# Substitutions in a nanobody against a transglycosylase SLT domain

The surface covered by this nanobody was a helical patch flanked by loops, with exposed hydrophobic side chains lying among charged ones. It belonged to a transglycosylase SLT domain-containing protein from Desulfobacterales.

Target sequence: MPFYYPQFKDLISQTLKSMELYSESAVNLLLGTAAQESGFGTYIRQIRGPARGVFQCEPATELDIWDNYLRYKLELADRILRVTGVKHPSATHLETHLDYQIALCRVHYLRVKASLPAADDIPGLAAYWKRHYNTALGAGTVDQFIDNYRKYCTTP

Starting nanobody: QVQLVESGGGLVQAGGSLRLSCAASGFTSDRSLFHWYRQAPGKEREWVAAIRSARGITHYADSVKGRFTISRDNAKNTVYLQMNSLKPEDTAVYYCNVEVIDESGDAEEYWGQGTQVTVSS

A model of the two together, with the target as the first chain:
């Protein structure tokens, strides 16, 4: 069953505010990412691959974020642990701790130097996701992201 | 076959020091996260410290911060736990644990058999 949009939006917003990484663009990007990657929380594990959680973050990506980005950002690293309530980084949290999944998805995009598109620019958010999250070898398309965003990110 | 062998445990008086080693074998990925856990008699296993790859940052449980130091020698595929200012409440079996990212990109978890640390008052 997919998430109830207003509650999931509130959770993303609260988590990003606690990380001091909030913007309406970031919230909508993460909402669309969850819509596209997991059918808005319908899946928490990739059926034929290693991706985990509602944003389908791979264990390899989680490792890279900590080893090659957060090790130079110790204040942000500590804030993530406090905000999410996890004691230490682990790929197991990618399935069991929704706040951790939100935090890592946001950091994954934070590593991208390109500015986020406007919050209401859904095609721009889709292109941003395709270029920087799904990448060239990923199966998802910009049109799928847009369709899934409009399907899930609405009031019932 | 992944194996983790802990060593360096023993009996020590309160205030003393021990250095635990965890020798790992059976995997070739340099993409790994090592943990130390401990389990005292009659208690649940608790996490102690973590070190991600050779360039990764370290993490510590509040109960050991400032006293324990985790380190890693990637050439030897070995992780160490330097335990200083030991207290009787540190008495436990200490377990090495590793999360390894395999060729498919999935993370697998492995445990050692443990080494006993006993801190006398």
């Amino acid at each position: 069953m997919p998430f109830y949009y207003p509650q999931f939006k509130d959770l993303i917003s609260q988590t990003l505010k606690s990380m001091e990484l909030y913007s309406e663009s970031a919230v909508n990007l993460l909402l669309g990412t969850a819509a596209q990657e997991s059918g808005f929380g319908t899946y928490i594990r990739q059926i034929r691959g290693p991706a985990r959680g509602v944003f389908q973050c791979e264990p390899a990506t989680e490792l890279d974020i900590w080893d090659n980005y957060l090790r130079y950002k110790l204040e942000l690293a500590d804030r993530i642990l406090r905000v999410t309530g996890v004691k230490h980084p682990s790929a197991t949290h990618l399935e069991t701790h929704l706040d951790y999944q939100i935090a890592l998805c946001r950091v994954h995009y934070l590593r991208v130097k390109a500015s986020l598109p406007a919050a209401d620019d859904i095609p721009g958010l889709a292109a941003y996701w395709k270029r920087h999250y799904n990448t060239a070898l990923g199966a998802g398309t910009v049109d799928q992201f847009i369709d899934n965003y409009r399907k899930y990110c609405t009031t019932p | 076959q992944v194996q983790l062998v802990e060593s360096g445990g023993g009996l020590v008086q309160a205030g003393g020091s021990l250095r635990l080693s965890c020798a790992a074998s059976g995997f070739t990925s340099d993409r790994s996260l090592f943990h130390w856990y401990r389990q005292a008699p009659g208690k649940e296993r608790e996490w102690v410290a973590a070190i991600r790859s050779a360039r990764g940052i370290t993490h510590y449980a509040d109960s050991v911060k400032g006293r324990f130091t985790i380190s890693r020698d990637n050439a030897k595929n070995t992780v160490y736990l330097q335990m200083n200012s030991l207290k009787p409440e540190d008495t436990a079996v200490y377990y090495c644990n590793v999360e390894v990212i395999d060729e498919s990109g999935d993370a697998e978890e492995y445990w050692g058999q443990g080494t006993q640390v006993t801190v006398s008052s």

All structures and effects on binding were computed from models of the interface, and none was measured. Residues are numbered sequentially along each chain, without an antibody numbering scheme.

In the starting model, the binder's CDR2 loop lay against the target's Leu63, Trp66, Asp67 and Arg71. CDR1 and the framework met the target loop from Lys87 to Ser90, while CDR3 reached from Ser90 to Pro59, Arg45 and Arg52. Each round was compared with the baseline, the best design up to that point.

## Round 1: L33R/I101V/A107F

L33R/I101V/A107F probably left the binder holding the target far less tightly. The binder's Leu33 had rested on the target's Ser90, Ile101 on Pro59, Ala60 and Leu63, and Ala107 on Pro59. The variant could not be placed reliably. Added charge, lost hydrophobic surface or crowding could each have been responsible, and the starting design remained the baseline.

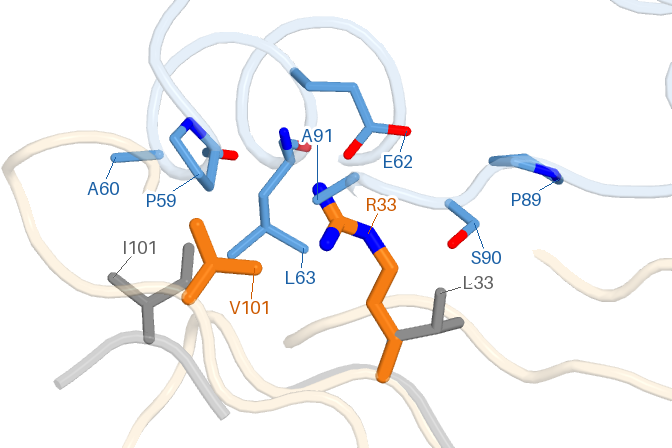
L33R and I101V are overlaid on the earlier pose near the target's Pro59, Leu63 and Ser90, with old side chains gray, new ones orange and target residues blue. Dashes in these pictures mark polar contacts in a single prediction; the discussion ignores those that don't recur across predictions.

## Round 2: R31N

Adding R31N was predicted to make binding about the same. In CDR1, Arg31 had only grazed the target's Ala60 and Leu63, and asparagine grazed Leu63 alone. A backbone hydrogen bond from the binder's Arg55 to the target's Arg71 also disappeared. The long, charged side chain seemed dispensable, but the baseline stood.

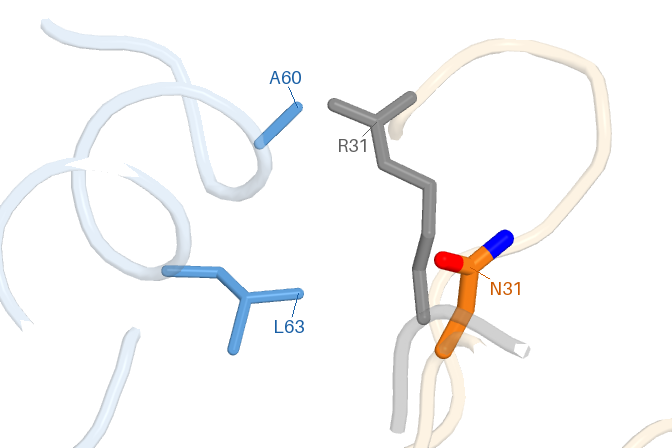
R31N is shown beside the target's Ala60 and Leu63.

## Round 3: G105I

The G105I variant had a predicted affinity far below the baseline and was discarded. Gly105, in CDR3, had lain at the edge of the target's Pro50 and Pro59, and isoleucine yielded no dependable pose. Glycine takes little room and permits backbone angles that branched residues resist, so either space or loop shape may have been limiting.

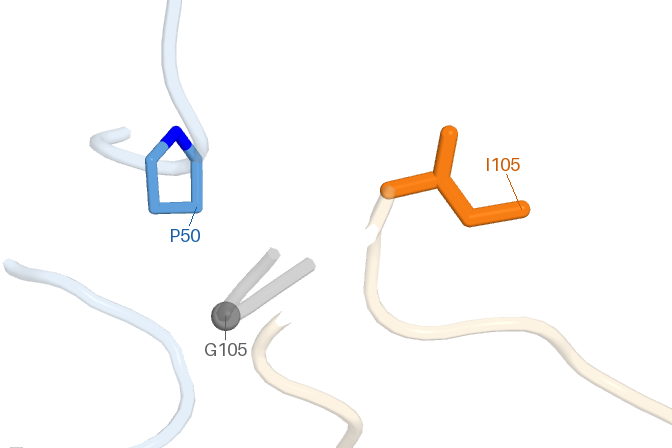
G105I is overlaid on the earlier pose near the target's Pro50.

## Round 4: S32F/R52Y/D106S

S32F/R52Y/D106S disfavored binding in the model and was dropped. The binder's Ser32 had made no consistent contact, but its Arg52 had formed salt bridges with the target's Glu62 and Asp67, and its Asp106 with the target's Arg45 and Arg52. The variant's pose was uncertain. It removed both charged partners while adding aromatic bulk, so no single cause could be assigned.

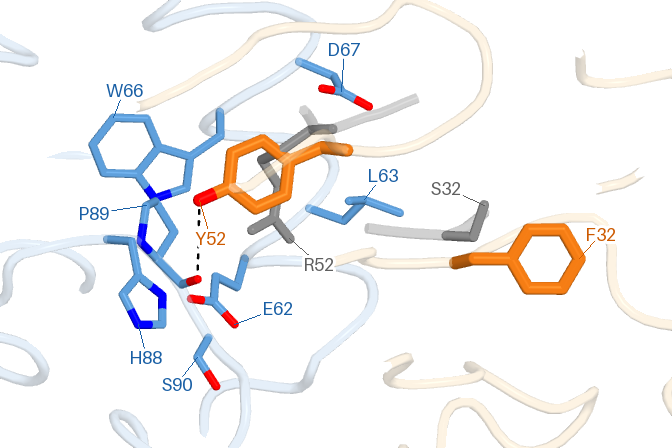
R52Y and S32F are shown with target residues including Glu62, Trp66, Asp67 and Pro89.

## Round 5: R52L

R52L probably tightened binding, and it entered the baseline. Leucine gave up the salt bridges to the target's Glu62 and Asp67 but kept arginine's contacts with Leu63, Trp66 and Pro89. Elsewhere, the binder's Gly105 gained a backbone-to-backbone hydrogen bond with the target's Ala60, Leu33 reached Pro89 and Ile57 reached Asp67, although Ile101 lost Leu63.

Burying a charge means stripping away its water, a cost that salt bridges do not always repay. Leucine plausibly filled this largely hydrophobic site without that penalty.

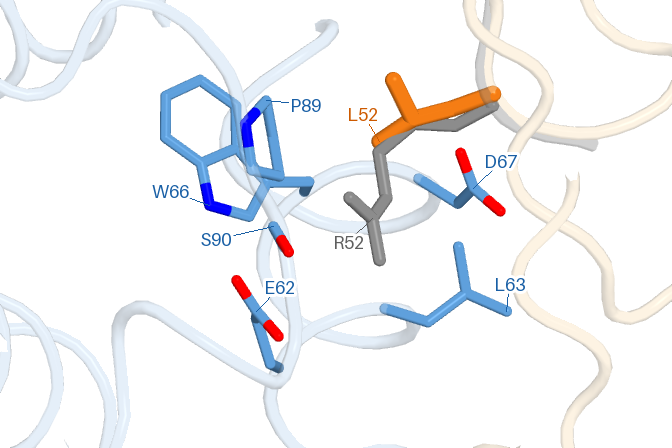
R52L is shown among the target's Glu62, Leu63, Trp66, Asp67 and Pro89.

## Round 6: L33E/S53P/A107L

Adding L33E/S53P/A107L was expected to make binding much weaker, and the baseline was retained. The binder's Leu33 had touched the target's Leu63 and Pro89, Ser53 had hydrogen-bonded to Asp67, and Ala107 had sat against Pro59 with its backbone bonded to the target's Arg52. No credible pose emerged. Charge on a hydrophobic patch, a stiffened CDR2 lacking its hydroxyl, and bulk beside Pro59 were all possible causes.

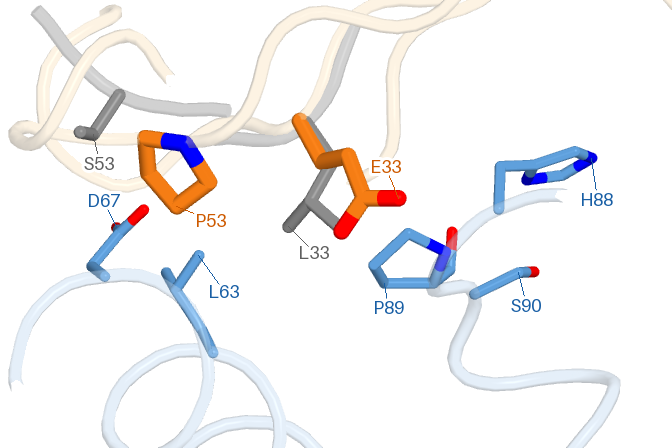
L33E and S53P are overlaid on the earlier pose near the target's Leu63, Asp67 and Pro89.

## Round 7: R55S

The R55S variant rose above the baseline in predicted affinity and replaced it. The binder's Arg55 had hydrogen-bonded to the target's Asn68 but held its positive charge close to Arg71. Serine still touched Arg71 and bonded to Asp67 through both side chain and backbone.

The binder's Leu52 and Ala54 also settled against Asp67, while Ser53 and Ile57 let go of it and Ala107 lost its backbone bond. Relief of repulsion, together with a small hydroxyl suited to Asp67, likely outweighed those losses.

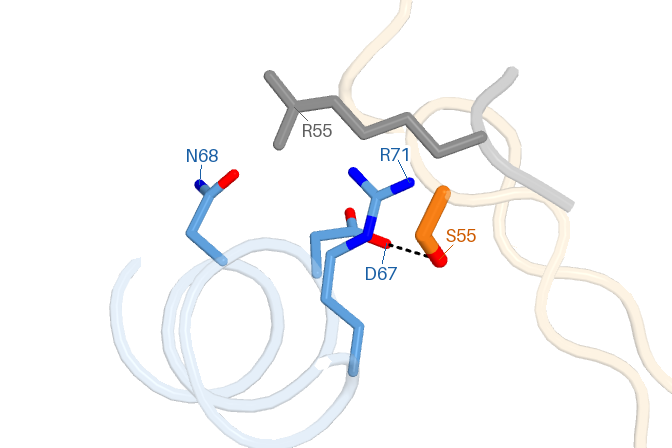
R55S is shown with the target's Asp67, Asn68 and Arg71.

## Round 8: I57F

I57F, within CDR2, favored binding in the model and was carried forward. Isoleucine had by now touched only the target's Arg71, whereas phenylalanine spread across Trp66, Arg71, Leu74 and Ala77. The binder's Ser55 gained a backbone hydrogen bond to Arg71, and Ala54 lost its contact with Asp67. The ring appeared to fit this hydrophobic surface better than isoleucine, which branches close to the backbone.

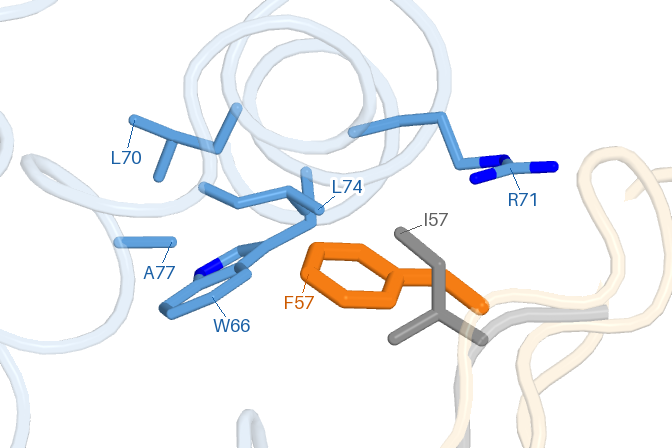
I57F is shown against the target's Trp66, Leu70, Arg71, Leu74 and Ala77.

## Round 9: F34R/A54K/V100L

F34R/A54K/V100L probably made the binder grip more tightly, and all three substitutions joined the baseline. Binder positions 34 and 100 had no persistent target contact before or after. Ala54 had brushed the target's Asp67, and lysine brushed Asp67 and Asn68. The binder's Leu33 picked up contact with Leu63. These small shifts did not explain the gain, and no substitution could be credited alone.

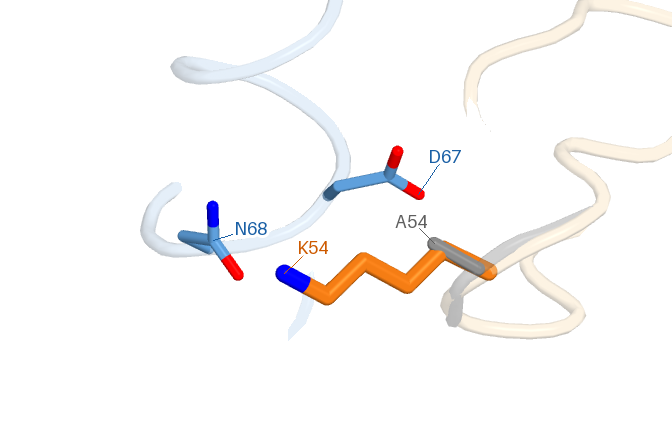
A54K is shown near the target's Asp67 and Asn68.

## Round 10: S104N

Adding S104N made no appreciable difference to predicted binding, so serine stayed. Both side chains merely skirted the target's Pro50 and Glu58, as might be expected when one small polar residue replaces another at the rim of an interface.

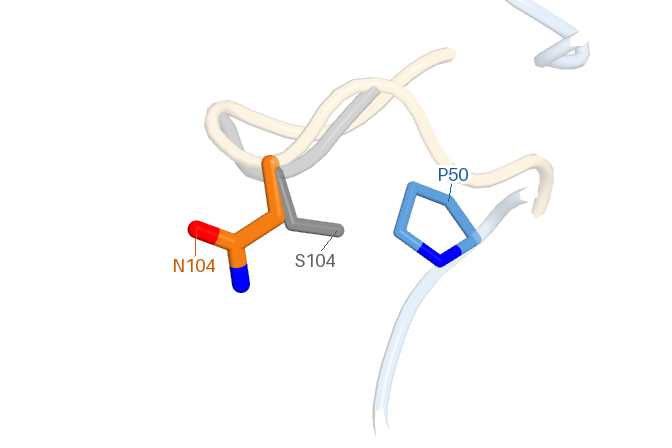
S104N is shown near the target's Pro50.

## Round 11: R31Y

The R31Y variant fell below the baseline in predicted affinity and was set aside. Arginine had lightly touched the target's Ala60 and Leu63. Tyrosine touched only Leu63, and the binder's Leu33 lost its contact with that residue. Since asparagine had been tolerated here, the bulky ring, more than the loss of charge, may have disturbed neighboring packing.

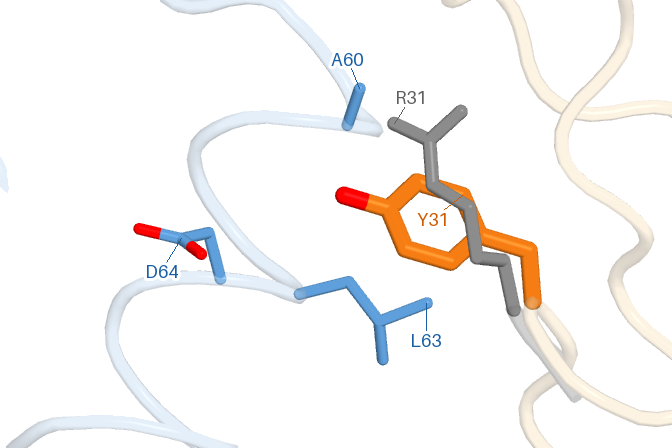
R31Y is shown with the target's Ala60, Leu63 and Asp64.

## Round 12: F57L

F57L had a roughly neutral influence on modelled binding, and phenylalanine was kept. Leucine retained the target's Trp66 and Arg71 but lost Leu70, Leu74 and Ala77, while the binder's Lys54 came to rest on Asp67. The ring's extra reach was therefore apparently not essential. Leucine and phenylalanine both branch farther from the backbone than isoleucine, which may have helped them reach Trp66.

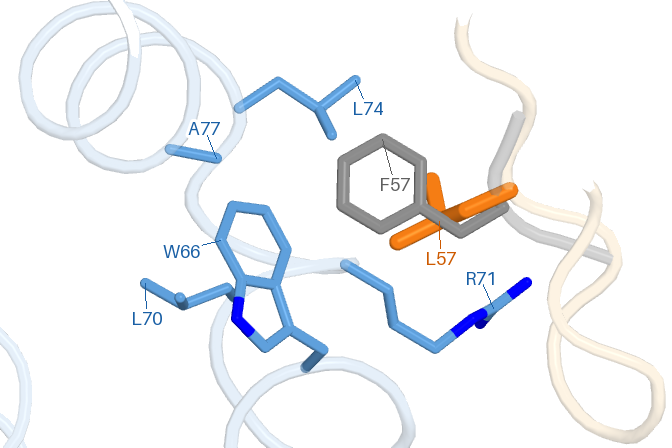
F57L is shown against the target's Trp66, Leu70, Arg71, Leu74 and Ala77.

## Round 13: E99L

E99L probably weakened binding severely and was rejected. In CDR3, Glu99 had hydrogen-bonded to the target's Ser90 and to the backbone of Ala91. With leucine, which can make neither bond, the model found no convincing placement. The carboxylate thus appeared to anchor the binder to this loop.

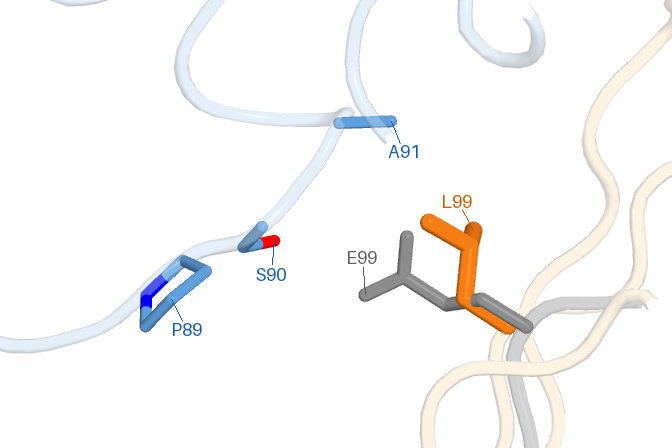
E99L is shown with the target's Pro89, Ser90 and Ala91.

## Round 14: R31G/L52I/F57D

Adding R31G/L52I/F57D was predicted to make binding far weaker, leaving the baseline unchanged. The binder's Arg31 had been peripheral, but Leu52 and Phe57 had together covered the target's Leu63, Trp66 and neighboring helical surface. The variant had no trustworthy pose. Aspartate on that hydrophobic surface was a plausible cause, though altered branching at position 52 or flexibility at position 31 could have contributed.

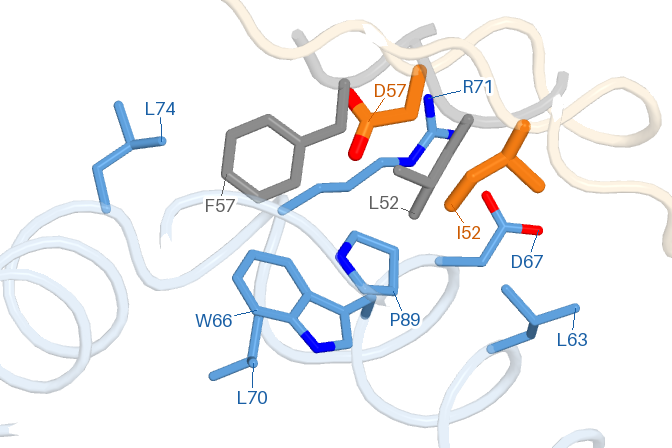
L52I and F57D are shown with target residues including Leu63, Trp66, Arg71 and Leu74.

## Round 15: S55N

The S55N variant had lower predicted affinity than the baseline and was not adopted. Serine's hydrogen bonds to the target's Asp67 were lost, leaving asparagine a backbone bond to Arg71. The binder's Ser53 gained a backbone bond to Asp67, Ala50 met His88 and Leu52 met Pro89, but Phe57 lost Ala77 and Ile101 lost Leu63. Removing arginine's charge was apparently only part of serine's advantage, and its compact fit against Asp67 probably mattered too.

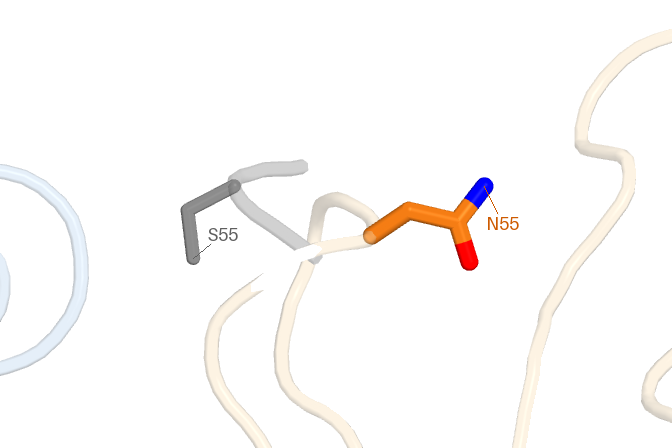
S55N is shown with the old binder laid onto the new pose.

## The final design

The best design emerged from round 9 and carried F34R/R52L/A54K/R55S/I57F/V100L. It had a confidently modelled interface and was predicted to bind far better than the starting nanobody.

Final sequence: QVQLVESGGGLVQAGGSLRLSCAASGFTSDRSLRHWYRQAPGKEREWVAAILSKSGFTHYADSVKGRFTISRDNAKNTVYLQMNSLKPEDTAVYYCNVELIDESGDAEEYWGQGTQVTVSS

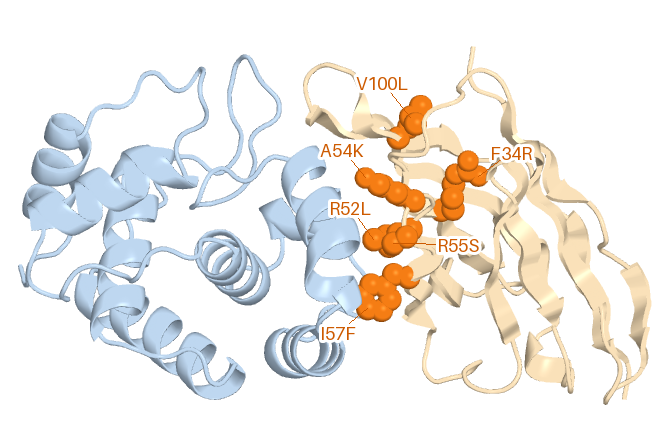
The final complex is shown with the target pale blue, the binder pale orange and side chains that differ from the start as orange spheres.

## What the target wants from a binder

The predictions favored hydrophobic side chains around the target's Trp66: leucine at binder position 52, and phenylalanine or leucine at 57. Between them, position 55 did best with a small serine bonded to the target's Asp67. Binder position 99 called for glutamate facing the target's Ser90 and Ala91, and position 105 for glycine beside Ala60.

Other binder residues completed the modelled interface but were never varied alone. Leu33, Ile101 and Ala107 covered the target's Pro59, Leu63 and Pro89, while His35, Trp47 and His59 met its His88 loop. Asp106 paired with the target's Arg45 and Arg52.

The predictions argued against arginine at binder positions 52 and 55, asparagine at 55, tyrosine at 31, isoleucine at 105 and leucine at 99. Overall, they favored hydrophobic cover for the target's exposed nonpolar patch, with polar groups kept where they had well-placed partners.